Replacements in a minibinder against a DUF1127 domain-containing protein from Paracoccaceae

Target sequence: MTVLTHTHSKDATLLSRLHKATDALFDRIARYQMYRRTYNELNALTNRELADLGMHRSGIRRVALETARNV

Starting binder sequence: MSKEKIRRALTRVLLELRRENADDPELASKILRLFAKVDDLADLIAFVMEGGDDDDDDIFGPDDEAVQEFLKIIAEALQ

Co-folded model of the target and the binder:
């Protein structure tokens, strides 16, 4: 009995895992880049400039996280 | 693990994975694009690893499945 079996050097399951992980990491990197950018921009403002926006310096992290969540 | 150690491990693993998967152009291109962001990826991993049980304030919590899955792949490659 002849069985046609093709064994590749890489498992198809591993390749699927790599494709999915890579795609997911791009999404996570984009969210992190937005968080870092927003945080840095707001942190560079003076306390008066933050107050003009209705913010306190202690609120910068929360706003940066909210912005990153919506990416 | 320090960010520098994370970056060095990522560099080795990503370049090796790209070379090993050259016969899958889509994956090889994705890996190369990911390597172009290796500093940001290292920062993200360090940030997630240092996130504690405070899940009220952080969408980058310790249960991030994408980051955890990638860390498992890296750990397997590093042994």
């Amino acid at each position: 009995m002849t069985v046609l079996t093709h064994t590749h050097s890489k498992d198809a399951t591993l390749l699927s895992r790599l494709h999915k992980a890579t795609d997911a990491l791009f999404d996570r990197i984009a969210r992190y880049q937005m968080y870092r950018r927003t945080y840095n921009e707001l942190n560079a403002l003076t306390n008066r400039e933050l107050a003009d926006l209705g913010m306190h310096r202690s609120g910068i992290r929360r706003v940066a996280l909210e912005t990153a969540r919506n990416v | 693990m320090s960010k520098e150690k994370i970056r060095r491990a990522l560099t080795r693993v990503l370049l090796e994975l790209r070379r090993e998967n050259a016969d899958d152009p889509e994956l090889a291109s994705k890996i190369l694009r990911l390597f172009a962001k290796v500093d940001d990826l290292a920062d993200l991993i360090a940030f997630v690893m240092e996130g504690g049980d405070d899940d009220d304030d952080d969408i980058f919590g310790p249960d991030d499945e994408a980051v955890q899955e990638f860390l498992k792949i890296i750990a397997e490659a590093l042994q």

All structures and binding effects described here are predicted by computation, and none has been measured in a laboratory.

1. Problem: How does p.Phe60Gln, in the binder's third helix, compare with the starting design? Solution: Predicted binding is essentially unchanged. Phe60 rests against target Arg31, Tyr32, Leu65 and Ala68, whereas the polar glutamine finds no lasting partner. Binder Asp63 gains a backbone hydrogen bond to target Arg28 and a salt bridge to target Arg31, which may offset the lost aromatic packing. The starting design remains the running best.

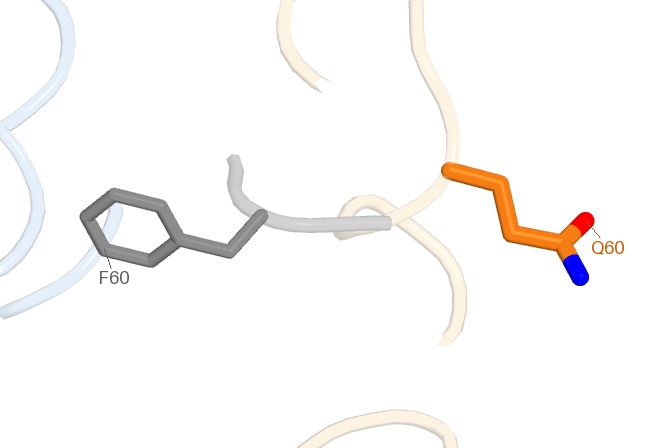
The site of p.Phe60Gln, with the old side chain gray and the new one orange; target residues, blue in these close-ups, are too distant to be drawn here. These views use one predicted model apiece and draw its polar contacts as dashes; only those that persist from model to model count as bonds in the text.

2. Problem: What follows from p.Asp56Gln, also in the third helix? Solution: Computed binding goes up. Asp56 has no stable contact with the target, but the longer, neutral glutamine hydrogen-bonds to target Arg61. Binder Asp53 also forms a salt bridge with that arginine, so the gain plausibly comes from engaging Arg61 with both residues. This design becomes the running best.

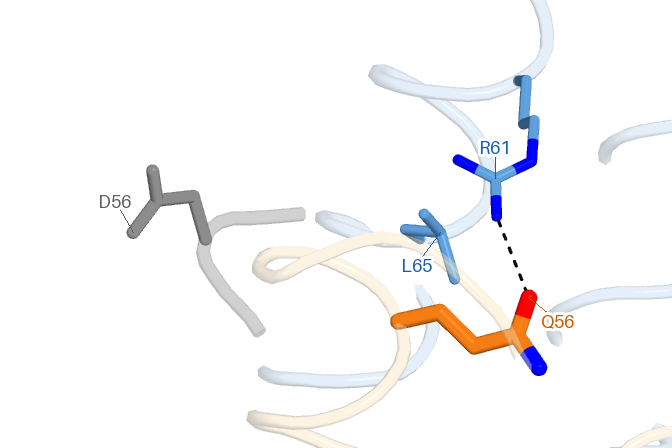
The replacement p.Asp56Gln, shown with target Arg61 and Leu65.

3. Problem: How does a design with p.Leu34Val in the second helix and p.Val67Ser in the fourth fare? Solution: It is predicted to bind worse than the running best. Leu34 reaches target Leu25 and Phe26, while the shorter valine keeps only Phe26. Position 67 merely grazes the target with either side chain. Binder Leu44 also loses target Ile29. Thinner hydrophobic packing is a likely cause, although the replacements are not tested separately. Neither is kept.

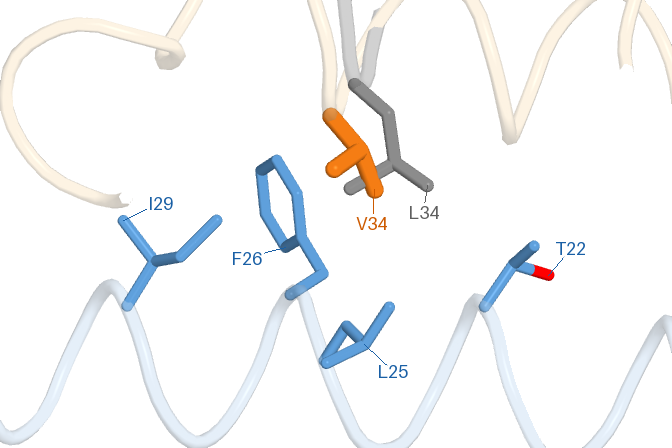
The replacement p.Leu34Val, shown with target Thr22, Leu25, Phe26 and Ile29.

4. Problem: What is the effect of p.Asn21Glu in the first helix together with p.Glu69Tyr in the fourth? Solution: Computed binding stays about level. Asn21 only brushes the target, and glutamate there settles against target Leu18. Tyr69 lies against target Arg17, giving up the salt bridge that Glu69 makes with it. The changes may cancel, or both may matter little. The running best stays as it is.

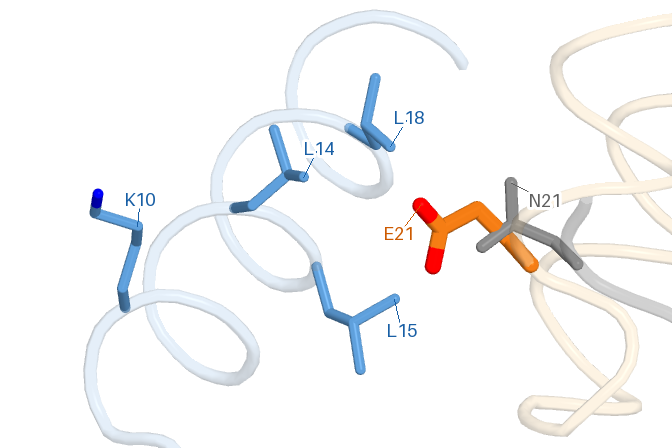
The replacement p.Asn21Glu, shown with target Lys10, Leu14, Leu15 and Leu18.

5. Problem: What happens when p.Leu44Phe in the second helix accompanies p.Phe60Leu in the third? Solution: The predicted effect is strongly negative. Phe44 keeps the leucine's contacts with target Arg28, Ile29 and Tyr32 and adds Leu25. Leu60, however, leaves the patch of target Arg31, Tyr32, Tyr35, Leu65 and Ala68, making only a backbone hydrogen bond to target Arg28. The bond from binder Gln56 to target Arg61 also disappears. These losses together may explain the drop, and the pair is discarded.

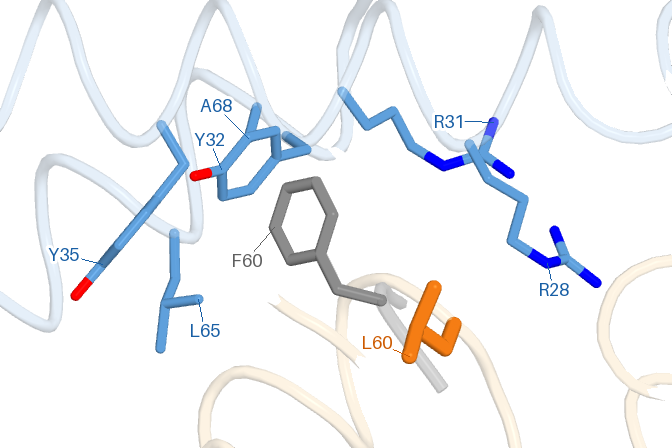
The replacement p.Phe60Leu, shown with target Arg28, Arg31, Tyr32, Tyr35, Leu65 and Ala68.

6. Problem: How does p.Phe60Asn fare alongside p.Val67Asp in the fourth helix? Solution: This design scores far below the running best in the prediction. Asn60 trades the phenylalanine's broad packing for hydrogen bonds with target Arg28 and Arg31. Asp67, replacing a valine that hardly meets the target, touches target Ala24 and forms a salt bridge with Arg28. Binder Gln56 again loses target Arg61. The new polar contacts apparently cannot repay these losses, and neither replacement is carried forward.

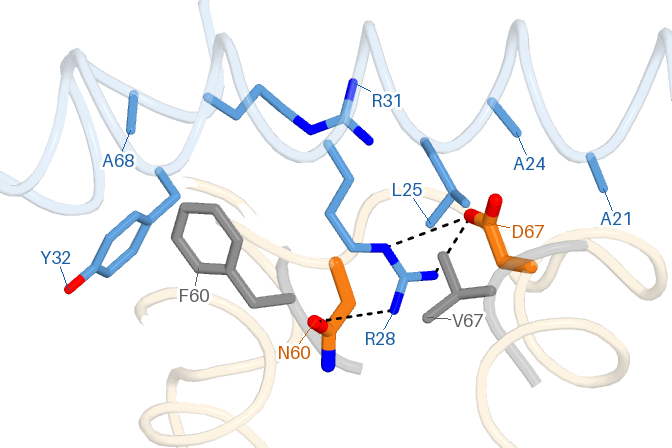
The replacements p.Phe60Asn and p.Val67Asp, shown with target Ala21, Ala24, Leu25, Arg28, Arg31, Tyr32 and Ala68.

7. Problem: What do p.Leu27Ser and p.Leu41Met, both in the second helix, do? Solution: Predicted binding is reduced. Leu27 covers target Leu18 and His19, but the small, polar serine only skims target Leu15. Leu41 sits against target Ile29, which the flexible methionine scarcely touches. Binder Asp24 and Glu26 lose target His19 as well. The helix seems to fit more loosely, through either replacement or both, and both leucines stay.

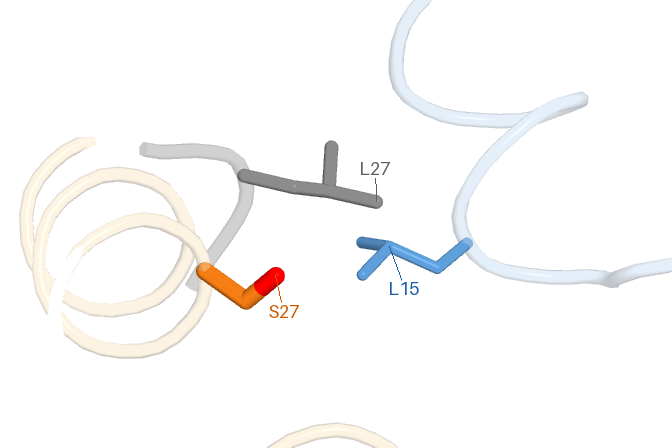
The replacement p.Leu27Ser, shown with target Leu15.

8. Problem: What results from p.Glu20Tyr in the first helix with p.Leu44Lys in the second? Solution: Computed binding goes down. The binder adopts a different pose, in which Tyr20 meets target His6 in place of Glu20's backbone hydrogen bond to target Lys10. Position 44 moves from target Arg28, Ile29 and Tyr32 to Leu25, Phe26 and Ile29. A positive charge may be unwelcome beside nonpolar residues and an arginine, but the altered pose and paired replacements leave the cause uncertain. The running best is retained.

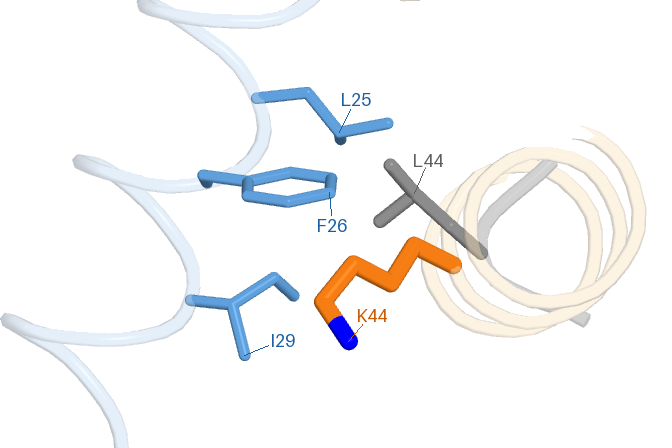
The replacement p.Leu44Lys, shown with target Leu25, Phe26 and Ile29.

9. Problem: How does a design carrying p.Asp55Glu in the third helix and p.Glu69Gln in the fourth compare? Solution: It is predicted to bind better. Asp55 only grazes target Arg62 and Leu65, whereas the longer glutamate leans on Leu65, though it comes near the like charge of target Glu66. Gln69 gives up the salt bridge to target Arg17, and binder Ile59 gains a backbone hydrogen bond to target Arg31. The added contacts may outweigh the electrostatic costs, but neither replacement can be credited alone. Both enter the running best.

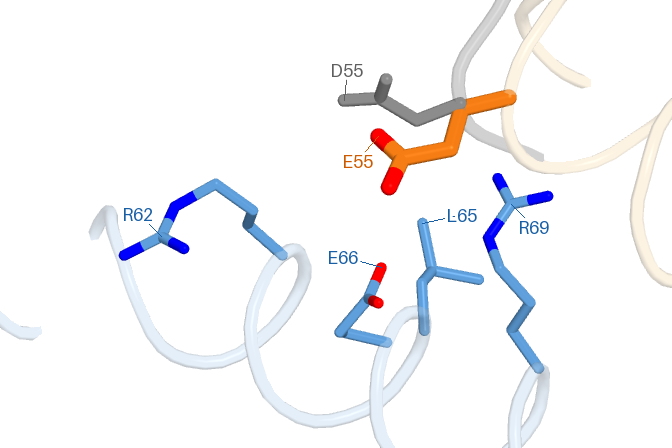
The replacement p.Asp55Glu, shown with target Arg62, Leu65, Glu66 and Arg69.

10. Problem: What is the effect of p.Lys30His in the second helix? Solution: Predicted binding is sharply reduced. Lys30 hydrogen-bonds to target His19, lies along Thr22 and forms a salt bridge with Asp23. Histidine, shorter and mostly uncharged, only rests against His19. Binder Leu34 and Leu44 also lose target Leu25 and Ile29, respectively. The lysine's reach and charge appear important, and it stays.

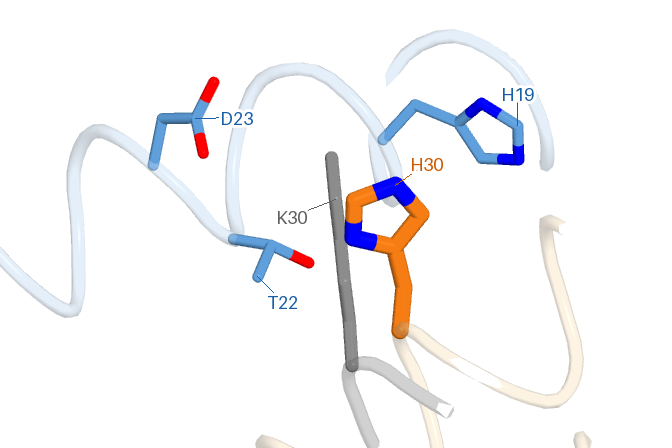
The replacement p.Lys30His, shown with target His19, Thr22 and Asp23.

11. Problem: What happens with p.Lys37Tyr and p.Asp43Glu, both in the second helix? Solution: The predicted effect is positive. Tyr37 contacts target Phe26 and Ile29 as the lysine does, but an aromatic ring may suit these nonpolar neighbours better. Asp43 only touches target Tyr32 in the running best, while the longer Glu43 adds a hydrogen bond to it and a salt bridge to target Arg36. Binder Asp40 also pairs with that arginine. Either replacement could contribute, and this design becomes the running best.

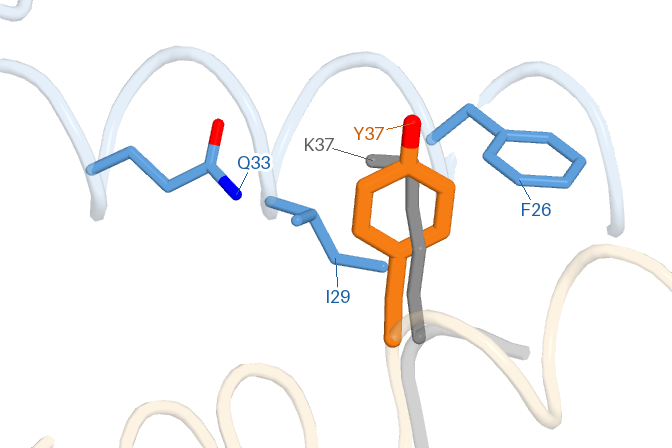
The replacement p.Lys37Tyr, shown with target Phe26, Ile29 and Gln33.

12. Problem: How does p.Asp53His, in the loop before the third helix, fare? Solution: Computed binding goes down steeply. Asp53 forms a salt bridge with target Arg61, whereas histidine holds no lasting contact. Binder Gln56 also slips off target Leu65. The negative charge probably helps anchor this part of the binder, so the aspartate is kept.

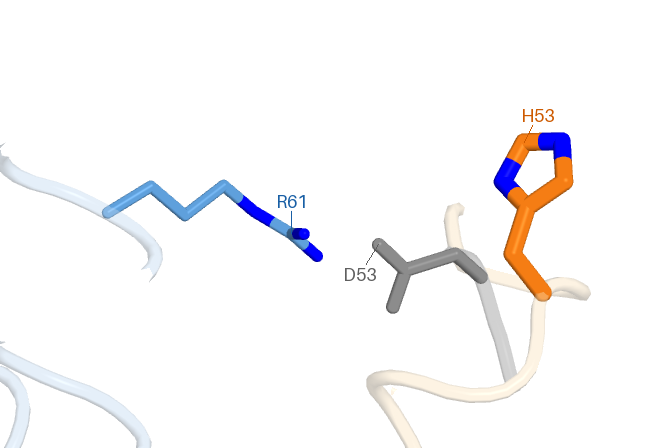
The replacement p.Asp53His, shown with target Arg61.

13. Problem: What does p.Lys30His do now that the running best carries Tyr37 and Glu43? Solution: The design is predicted to bind much worse. This time histidine preserves both the hydrogen bond to target His19 and the contact with Thr22, yet the salt bridge to target Asp23 is again missing. That points to the charge pair as the lysine's key contribution. The running best is unchanged.

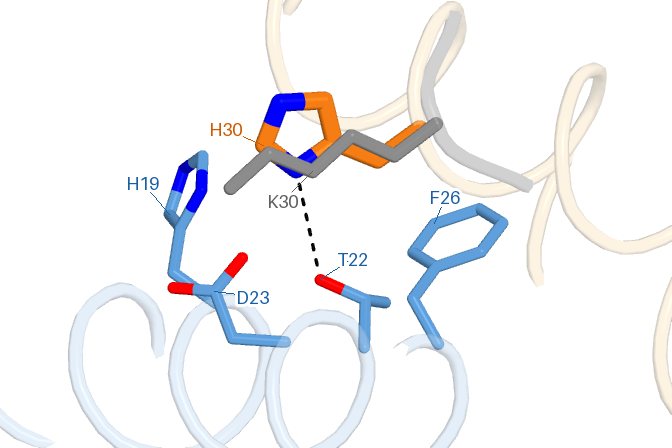
The replacement p.Lys30His, shown with target His19, Thr22, Asp23 and Phe26.

14. Problem: What follows from p.Phe47Tyr in the second helix? Solution: The predicted effect is large and negative. Both rings lie against target Tyr32 and Tyr35, and the only other change, binder Glu55 parting from the like charge of target Glu66, should do no harm. The contacts therefore do not explain the result, though the added hydroxyl may be hard to accommodate. Phe47 stays.

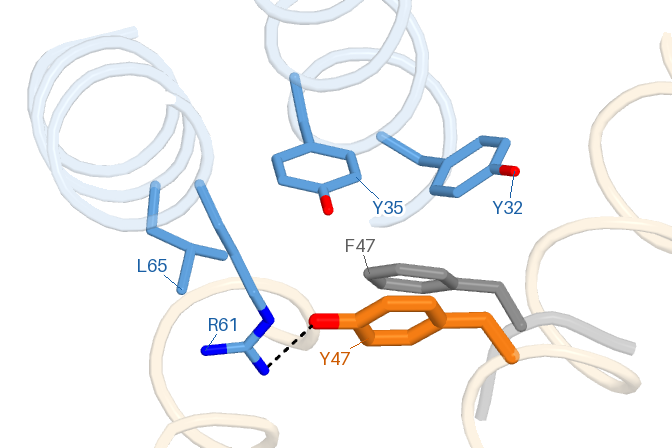
The replacement p.Phe47Tyr, shown with target Tyr32, Tyr35, Arg61 and Leu65.

15. Problem: How does p.Phe47Tyr perform when joined by p.Leu44Phe, a helical turn away? Solution: In the computation, the design scores far below the running best. Tyr47 still meets target Tyr32 and Tyr35, while Phe44 keeps target Arg28 and Tyr32 but loses Ile29. Binder Glu43 drops its hydrogen bond to target Tyr32, and binder Phe60 loses target Ala68. Crowding is possible, but p.Phe47Tyr alone gives a large predicted loss, so the share of p.Leu44Phe is unknown. Neither is adopted.

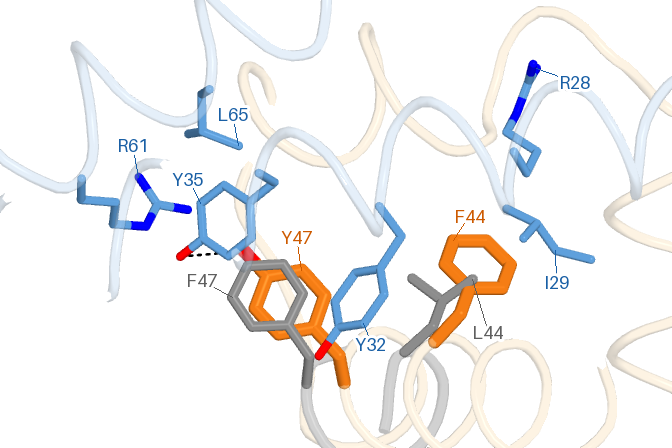
The replacements p.Leu44Phe and p.Phe47Tyr, shown with target Arg28, Ile29, Tyr32, Tyr35, Arg61 and Leu65.

16. Problem: What is the effect of p.Phe60Tyr in the third helix? Solution: Computed binding goes down markedly. The tyrosine abandons target Arg31, Tyr32, Tyr35, Leu65 and Ala68 for Arg28, and binder Gln56 loses target Arg61 and Leu65. Glutamine at position 60 is tolerated in the starting design, which lacks Gln56, so the cost may lie partly in unseating the neighbouring contacts, as in designs 5 and 6. Phe60 is retained.

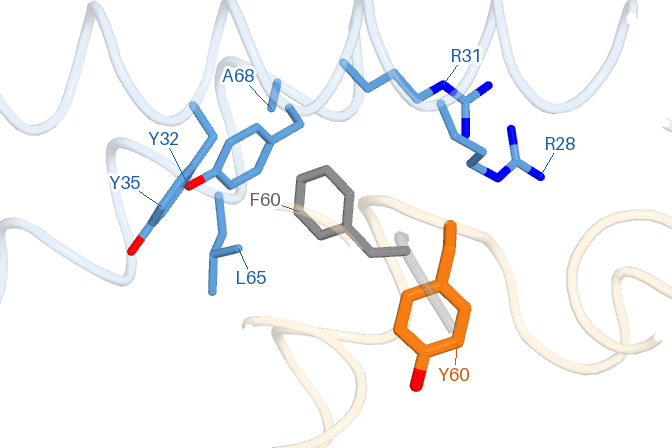
The replacement p.Phe60Tyr, shown with target Arg28, Arg31, Tyr32, Tyr35, Leu65 and Ala68.

17. Problem: What happens when p.Lys30His is combined with p.Ile73Val in the fourth helix? Solution: Predicted binding is greatly reduced. His30 hydrogen-bonds to target Thr22 but loses His19 and the salt bridge to Asp23. Neither isoleucine nor valine at position 73 stays in touch with the target. Given designs 10 and 13, the missing lysine is probably enough to explain the drop. Neither replacement is kept.

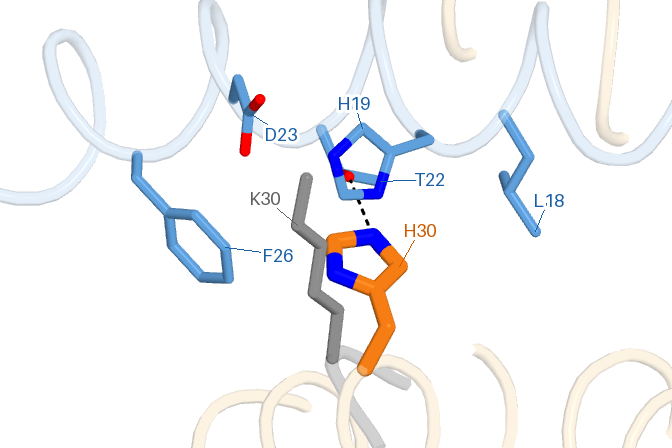
The replacement p.Lys30His, shown with target Leu18, His19, Thr22, Asp23 and Phe26.

The best overall is design 11, carrying p.Lys37Tyr, p.Asp43Glu, p.Asp55Glu, p.Asp56Gln and p.Glu69Gln. It is predicted to bind far better than the starting design, with a confidently modelled interface.

Final binder sequence: MSKEKIRRALTRVLLELRRENADDPELASKILRLFAYVDDLAELIAFVMEGGDDEQDDIFGPDDEAVQQFLKIIAEALQ

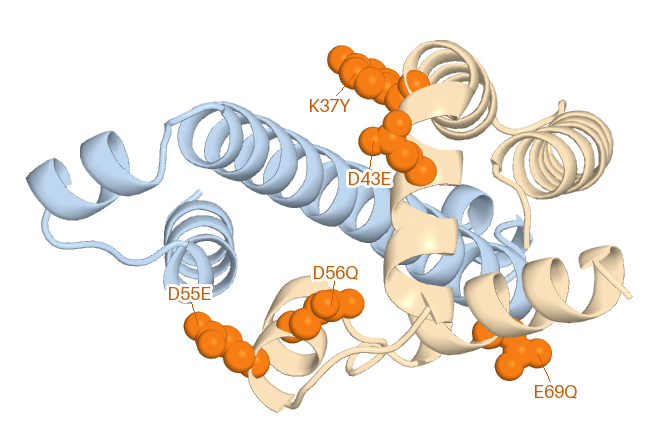
The whole final complex, with the target pale blue, the binder pale orange and the side chains that differ from the start as orange spheres.

The predictions favor a binder whose second helix lays leucines at 27, 34, 41 and 44, and tyrosine at 37, along target Leu18, Leu25, Phe26 and Ile29. They favor phenylalanine at 47 against target Tyr32 and Tyr35, and at 60 against those rings, Leu65 and Ala68. Around this core, the preferred partners are a long, positive Lys30 for target Asp23, acidic Asp40 and Glu43 for target Arg36, and acidic Asp53 with polar Gln56 for target Arg61. Glu55 and Gln69 are favored as a pair, as are Tyr37 and Glu43.

The clearest things to avoid, by these predictions, are histidine at binder positions 30 or 53, which removes a salt bridge, and tyrosine at 47 or 60. Replacing the leucines at 27, 34, 41 or 44 is also disfavored, though that evidence comes only from paired replacements.